# A nanobody against bacterial CutA

The target is the bacterial divalent-cation tolerance protein CutA, and the binder is a 126-residue nanobody, numbered sequentially rather than by an antibody scheme.

Target sequence: MSDLEASAKHIVFFITTASAEEGERIARSLLEERLAACVNIVPAVRSFFWWEGKVQEEAEVLLIGKGRADLFPKVQGLVRALHSYTVPEIISFPITSGLPDYLSWIDDSTLPPGFR

Starting nanobody: EVQLQASGGGLVQAGGSLRLSCAASGRTSDLLAIAWFRQAPGKEREFVTAIVLDDGLTSYTDSVKGRFTISRDNAKNTVYLEMNSLKPEDTAVYYCATKPKYPTPESHRGKGFAYWGQGTQVTVSS

Predicted starting complex, target first:
């Protein structure tokens, strides 16, 4: 399992943002920099979490990105630069299997600018 | 600890160009990114553009794409904003702000930009 996860080329990643405007800006920036092939935006989630000794509830926006694992450090850097939170949720999961043409599309969509 | 100096604002006719500078001084080795925000009279401050200092990745709000270019000179700890094809709607006070690489542990949901420069006025006349 750890070897499979270490060798996975493709990931799904989650980013939570405070607003739709923030989420859209981050999603567009990730696509424009070729760091993601696709970002789905879930416009309304309810987040429950511990803060200052109490369970808090906030309305947030969830971004679900698809991309390459080797680009995730750059995803983290760009998202942190844009994000209103000091420590945002930016987490990834390996894609252990997928439709081959879809996975190839992820690769084609994350080539550096100038290879299009 | 970190000081930001924004400069380069002025009065320009529509279609003209300006170059803004944001110079960082003090403890600059821990900075992740520099961003530009702007605030027009009676409006909330809005994001314009940002650059990641280590790798040069950028982001632009839609209304400035293709007209504004952010760049960096890490040796001088300075970020530049080239503003071309200016419109009256670009009239605002422009602020630069920076985000540290190493945020405090208690500020999970707090504001991410720790240091702000004073604004520089950009006025675009028709």
């Amino acid at each position: 399992m750890s070897d499979l996860e270490a060798s996975a080329k493709h990931i799904v990643f989650f980013i939570t943002t405070a607003s739709a405007e923030e989420g859209e800006r981050i999603a567009r920036s990730l696509l424009e920099e070729r760091l993601a092939a696709c970002v789905n935006i879930v416009p309304a989630v309810r987040s429950f979490f511990w803060w200052e000794g109490k369970v808090q509830e906030e309305a947030e926006v969830l971004l679900i990105g698809k991309g390459r694992a080797d680009l995730f450090p750059k995803v983290q850097g760009l998202v942190r630069a844009l994000h209103s939170y000091t420590v945002p949720e930016i987490i990834s999961f390996p894609i252990t299997s997928g439709l081959p043409d879809y996975l190839s599309w992820i690769d084609d969509s994350t080539l550096p600018p100038g290879f299009r | 600890e970190v000081q930001l100096q924004a400069s380069g604002g002025g009065l320009v006719q529509a279609g003209g160009s300006l170059r803004l500078s944001c110079a960082a001084s003090g403890r600059t080795s821990d900075l992740l990114a520099i961003a530009w925000f702007r605030q027009a009279p009676g409006k909330e401050r809005e994001f314009v553009t940002a650059i990641v200092l280590d790798d040069g990745l950028t982001s632009y709000t839609d209304s400035v794409k293709g007209r504004f270019t952010i760049s960096r000179d890490n040796a001088k700890n300075t970020v530049y904003l080239e503003m071309n094809s200016l419109k009256p709607e670009d009239t605002a006070v422009y602020y630069c702000a920076t985000k540290p690489k190493y945020p405090t542990p208690e500020s999970h949901r707090g504001k991410g930009f720790a240091y702000w420069g004073q604004g520089t006025q950009v006025t675009v006349s028709s």

The site has a helical face, including target Glu33, Leu78, Arg80 and Leu82, met mainly by CDR1, CDR2 and the framework. Beside it, CDR3 lies along the target loop from His83 to Val87 and reaches nearby strands.

All structures and binding outcomes here are computed, not measured. Each step modifies the incumbent, the best design so far, and is compared with it.

## The CDR loops across the site

Step 1 combines Leu32Val, Pro100Thr, Ser107Thr and His108Met, and its predicted binding outlook is strongly negative. In the incumbent, binder Leu32 rests against target Arg80, with Pro100 just in reach. Binder Ser107 and His108 hydrogen-bond through their backbones to target Thr86, and His108 also to Val87. The variant cannot be placed reliably, so no single cause emerges.

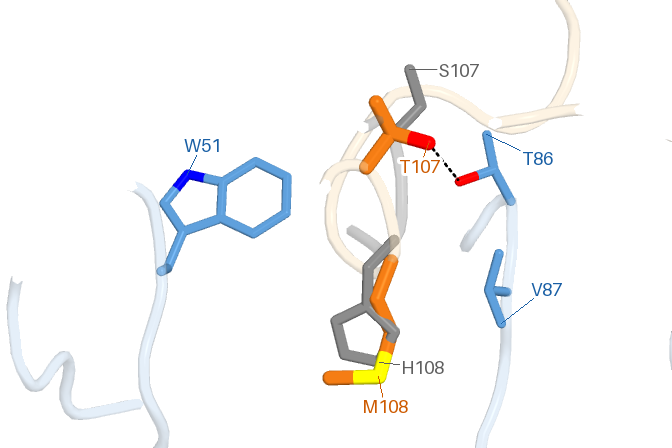
His108Met and Ser107Thr near target Trp51, Thr86 and Val87, with old side chains gray, new ones orange and target residues blue. Only one of the repeated predictions is pictured each time, with dashes for its possible hydrogen bonds; the text goes by what most predictions agree on, which may be fewer bonds.

If the binder is given Val52Leu, Pro100Asp, Lys101Gln and Gly110Ala in step 2, it is predicted to bind worse. Binder Val52 normally sits against target Leu78, while the backbones of Lys101 and Gly110 bond to target Arg80 and Thr86. A longer side chain at 52 might crowd the helix, but the modelled complex is too uncertain to tell.

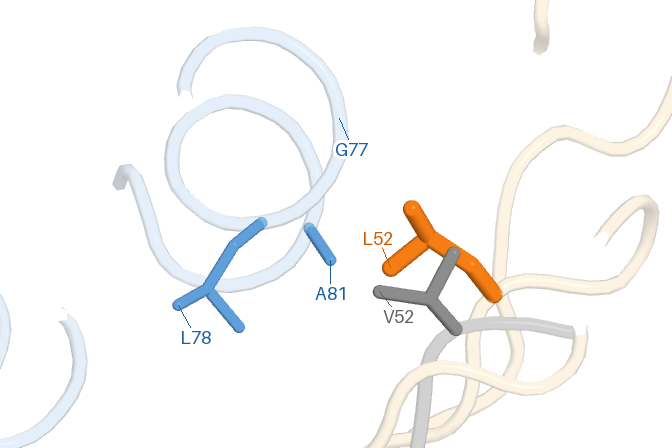
Val52Leu beside target Gly77, Leu78 and Ala81.

The predicted binding call for step 3, Thr104Asp in CDR3, is a gain. Neither side chain touches the target consistently, and binder Lys99 stops packing against target Arg80. The contacts do not explain the improvement, though the new charge may influence the loop's shape. Asp104 is carried forward.

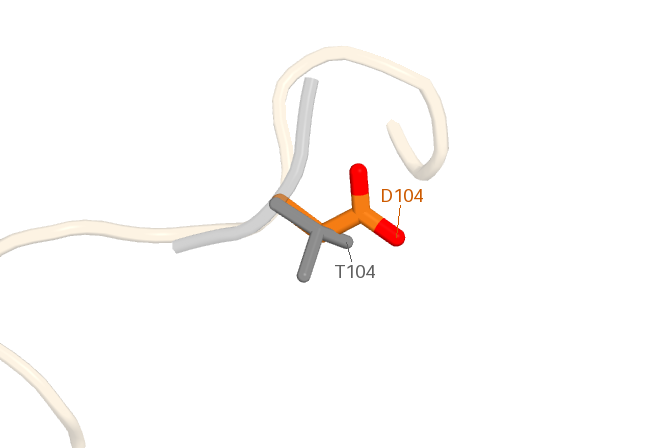
Thr104Asp, with no target residue close enough to draw.

Step 4 pairs Asp55Thr with Pro100Glu, and the predicted outcome is a gain of affinity. Binder position 55 only grazes target Lys74 before and after, and position 100 keeps the backbone hydrogen bond to target Arg80 seen in the incumbent. Binder Val52 gains contact with target Gly77, suggesting a snugger seat on the helix. Both substitutions are kept, and neither can be credited alone.

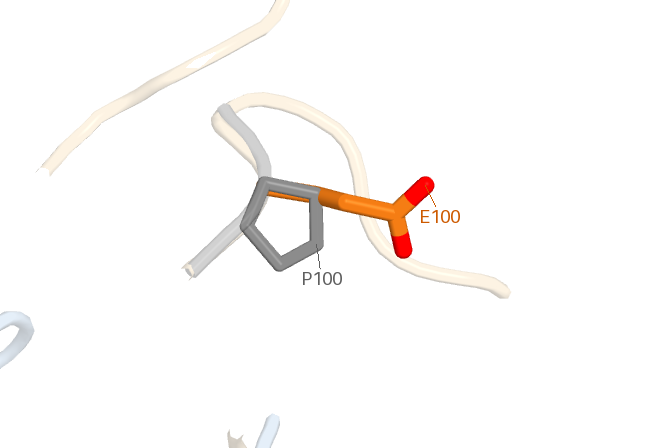
Pro100Glu, with no target residue near enough to show.

For step 5, Leu31Ile in CDR1, the modelled binding outlook is neutral. Neither isomer makes lasting target contact, which may explain the tolerance. Binder Lys99 gains packing on target Ala81, while hydrogen bonds from binder His108 to Thr86 and Arg109 to Tyr85 disappear. The incumbent stays.

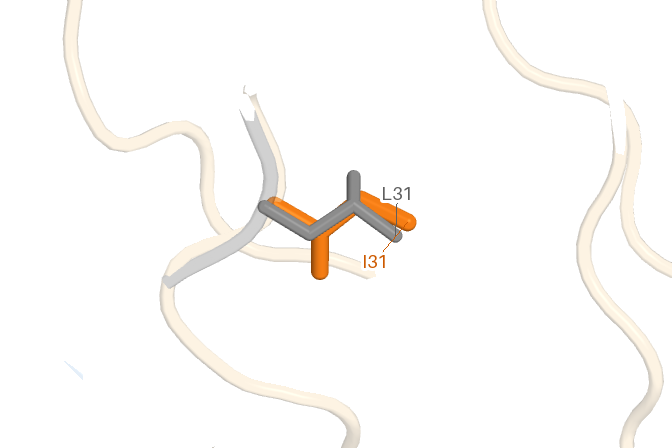
Leu31Ile, with no target residue within drawing range.

## CDR2 on the helices and the neighboring CDR3

Given Leu57Met, Ser59Ala, Asp104Ser and Ser107Arg in step 6, the binder is expected to bind far worse. Binder Leu57 nestles among target Glu33, Leu35, Lys74 and Leu78, whereas methionine retains only Glu33 and Leu78. Ala59 still meets target Leu82 but lacks the hydroxyl that bonded to Ser29.

In CDR3, Ser104 remains peripheral, and Arg107 trades a backbone bond to target Thr86 for glancing contacts. Binder Thr58, His108 and Arg109 also lose hydrogen bonds. The damage spans both loops and cannot be assigned to one substitution.

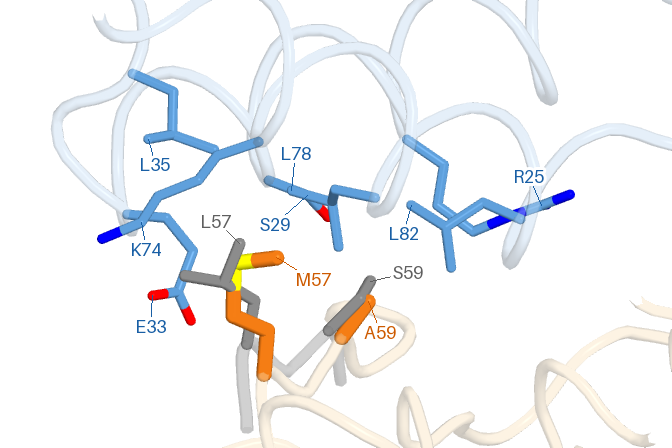
Leu57Met and Ser59Ala among target Ser29, Glu33, Leu35, Lys74, Leu78 and Leu82.

The computed binding call for step 7, Tyr102Asn, is essentially no change. Both residues merely brush target Arg80, so the aromatic ring appears to contribute little. The incumbent keeps Tyr102.

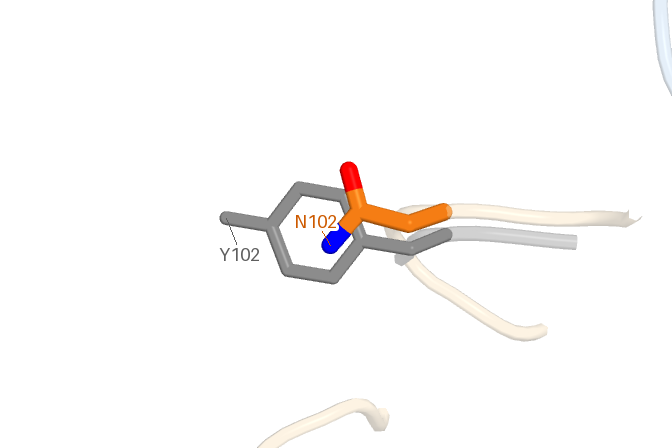
Tyr102Asn, with no target residue close enough to appear.

Step 8 introduces Leu57Ala and Glu100Arg, with a predicted loss of affinity. Binder Ala57 reaches only target Glu33, giving up Leu35, Lys74 and Leu78. Arg100 loses the backbone bond to target Arg80 and brings a like charge near it. Binder Val52 shifts from target Gly77 and Leu78 to Ala81 and Leu82, while Phe47 leaves Leu82. Lost hydrophobic packing and charge repulsion are both plausible causes.

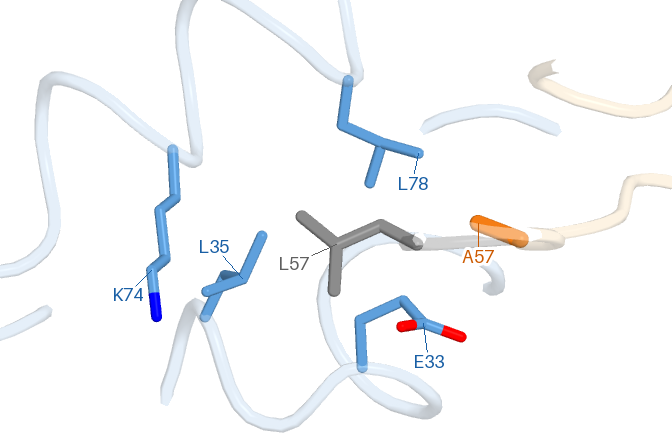
Leu57Ala facing target Glu33, Leu35, Lys74 and Leu78.

Thr58Ser with Ser107Ala, step 9, has a neutral predicted binding outlook. Binder Ser58 keeps the backbone bond to target Glu33 but loses the side-chain bond, and Val52 loses contact with target Gly77. Ala107 still bonds to target Thr86 through its backbone. The main chain seems to matter more than the side-chain bond at 58 or the hydroxyl at 107. Neither substitution is adopted.

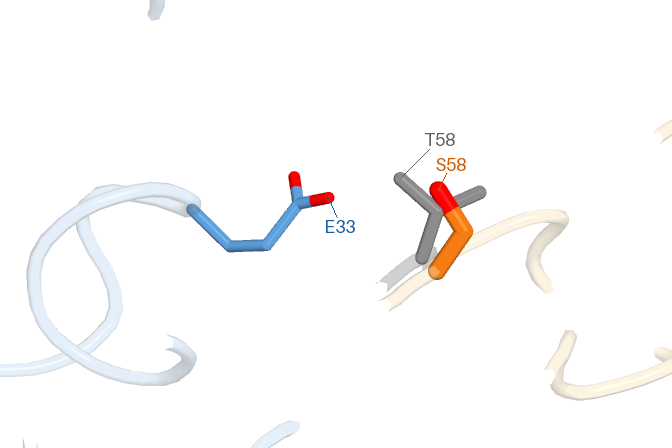
Thr58Ser next to target Glu33.

## CDR3 along the target loop, with its supporting contacts

With Tyr102Asn and Ser107Ala in step 10, the binder is expected to bind about the same. Binder Asn102 drifts out of contact with target Arg80, while Ala107 keeps its backbone bond to target Thr86 and also packs against it. Both original side chains again look dispensable, and the incumbent stands.

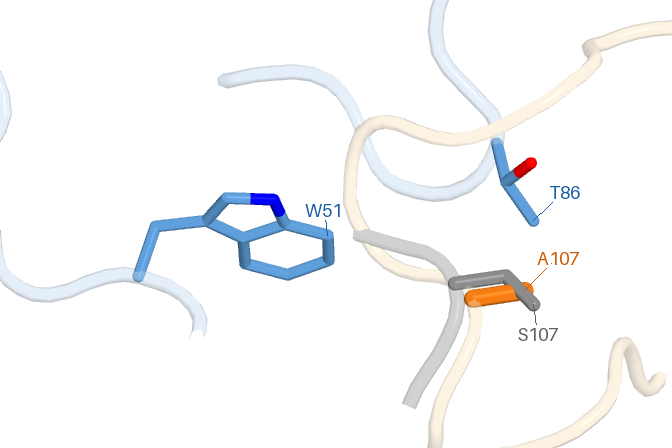
Ser107Ala near target Trp51 and Thr86.

The predicted call for step 11, Val52Leu, Glu106Ile, His108Leu and Arg109Val, is a large loss of binding. In the incumbent, binder Val52 fits against target Gly77 and Leu78, and Glu106 skims Trp51. Binder His108 lies against target Trp51 and Val87, while Arg109 packs on Phe49 and Tyr85 and forms a salt bridge with Glu60. Aliphatic replacements cannot supply the ring or the charge, which may contribute, but the variant has no trustworthy binding mode to inspect.

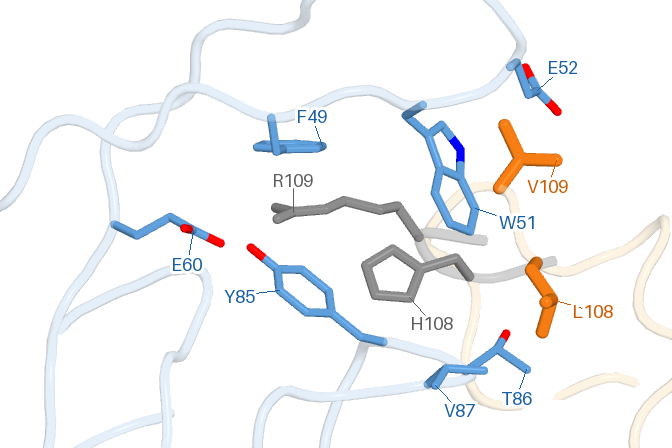
His108Leu and Arg109Val near target Phe49, Trp51, Glu60, Tyr85, Thr86 and Val87.

Step 12 applies Val52Pro, Leu57Tyr, Lys99Asp and Arg109Ile, and the predicted outcome is a large loss of affinity. Proline and tyrosine reshape the binder's patch against target Leu78. Aspartate is poorly suited to replace binder Lys99, which donates hydrogen bonds to the backbone of target Arg80 and His83, and isoleucine cannot pair with target Glu60. These remain possible reasons, since the placement of the variant is uncertain.

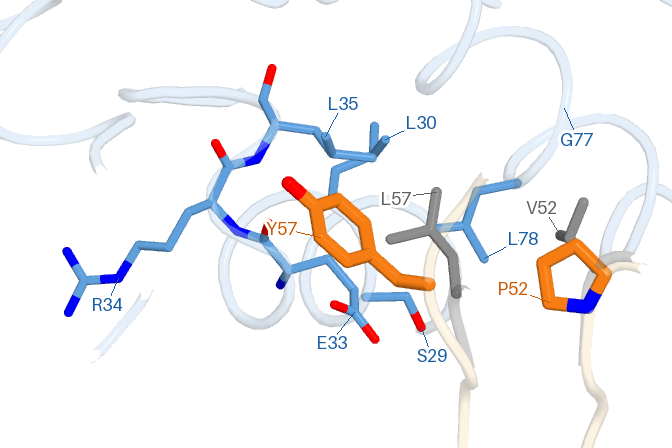
Leu57Tyr and Val52Pro laid onto the earlier design's pose, near target Glu33, Leu35, Gly77 and Leu78.

For step 13, Lys101Trp, the computed binding outlook is negative. Binder Trp101 preserves the backbone bond to target Arg80 and adds packing against it, but binder His108 loses its backbone bond to target Thr86. The bulky ring may disturb CDR3 further along, although that bond also vanishes in step 5 without apparent cost, so it is an incomplete explanation.

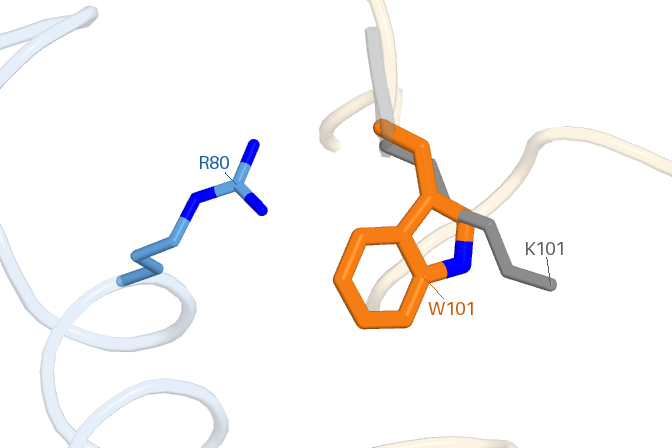
Lys101Trp beside target Arg80.

If step 14 gives the binder Ile34Val, Pro105Arg, Ser107Ala and Gly110Glu, it is predicted to bind better. Binder positions 34 and 105 have no consistent target contact before or after. Ala107 loses its backbone bond to target Thr86, while Glu110 keeps its own and adds a bond between the two main chains. Binder Lys111 exchanges its bond to Thr86 for packing on target Tyr85, and Arg109 loses its hydrogen bond to Tyr85.

CDR3 may settle more favorably along the loop. Ser107Ala appears in earlier neutral steps, which points toward the other substitutions or the combination. All four are carried forward.

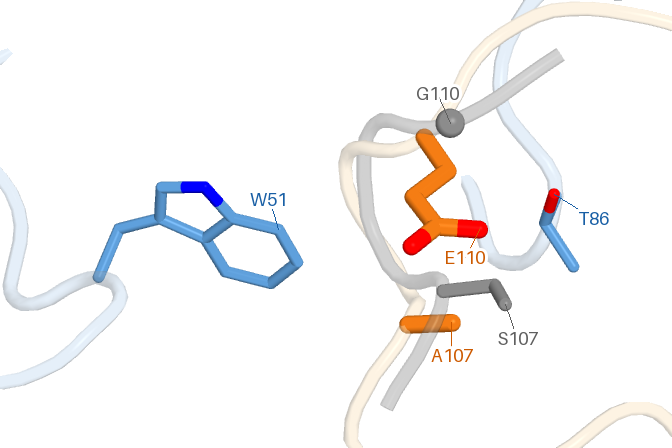
Gly110Glu and Ser107Ala near target Trp51 and Thr86.

The computed binding call for step 15, Lys101Asp with Pro103Trp, is a large loss. Binder Asp101 forms a salt bridge with target Arg80 in place of the backbone bond, and Trp103 packs on target Val87 where proline met Thr86. Binder Glu100 also loses its backbone bond to Arg80, and Lys111 leaves target Tyr85. The new ion pair apparently cannot compensate for a disturbed CDR3, and the incumbent remains.

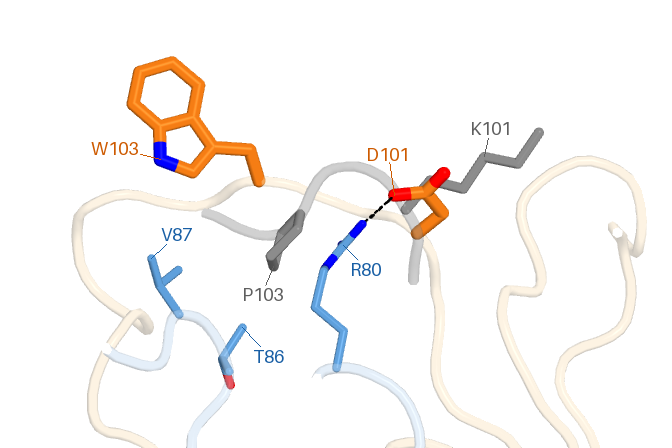
Pro103Trp and Lys101Asp near target Arg80, Thr86 and Val87.

## The whole interface

The best design comes from step 14 and carries Ile34Val, Asp55Thr, Pro100Glu, Thr104Asp, Pro105Arg, Ser107Ala and Gly110Glu. It is predicted to bind far better than the start, with a confidently modelled interface.

Final nanobody: EVQLQASGGGLVQAGGSLRLSCAASGRTSDLLAVAWFRQAPGKEREFVTAIVLDTGLTSYTDSVKGRFTISRDNAKNTVYLEMNSLKPEDTAVYYCATKEKYPDREAHREKGFAYWGQGTQVTVSS

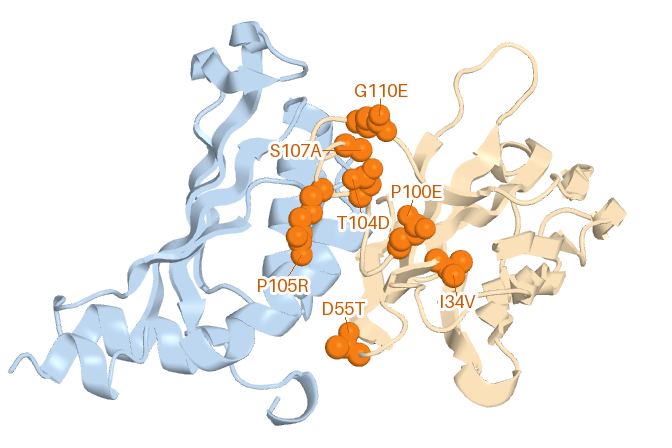
The final complex, with the target pale blue, the binder pale orange and side chains that differ from the start as orange spheres.

On the helices, the predictions favor keeping compact hydrophobic binder residues, Val52 and Leu57, against target Leu78. Around them, binder Phe47 covers target Leu82, Ser59 bonds to Ser29, Thr58 bonds to Glu33, and Lys65 pairs with Glu32.

In CDR3, they favor backbone hydrogen bonds from binder positions 100 and 101 to target Arg80, 108 to Val87, 110 to Thr86 and 112 to Ser84. The side chains to preserve are the donor Lys99, compact Pro103, the His108 ring against target Trp51 and Val87, and the long, cationic Arg109 between target aromatics and Glu60. Evidence for these side chains, and for those on the helices, comes from contacts and combined substitutions rather than isolated tests.

Binder positions 31 and 102 tolerate the replacements tried, 107 accepts alanine, and peripheral 104 favors aspartate over threonine. The predictions argue against tryptophan at 101 and against combinations that thin the packing at 57, remove the charge at 109 or trade CDR3 backbone bonds for new side-chain contacts.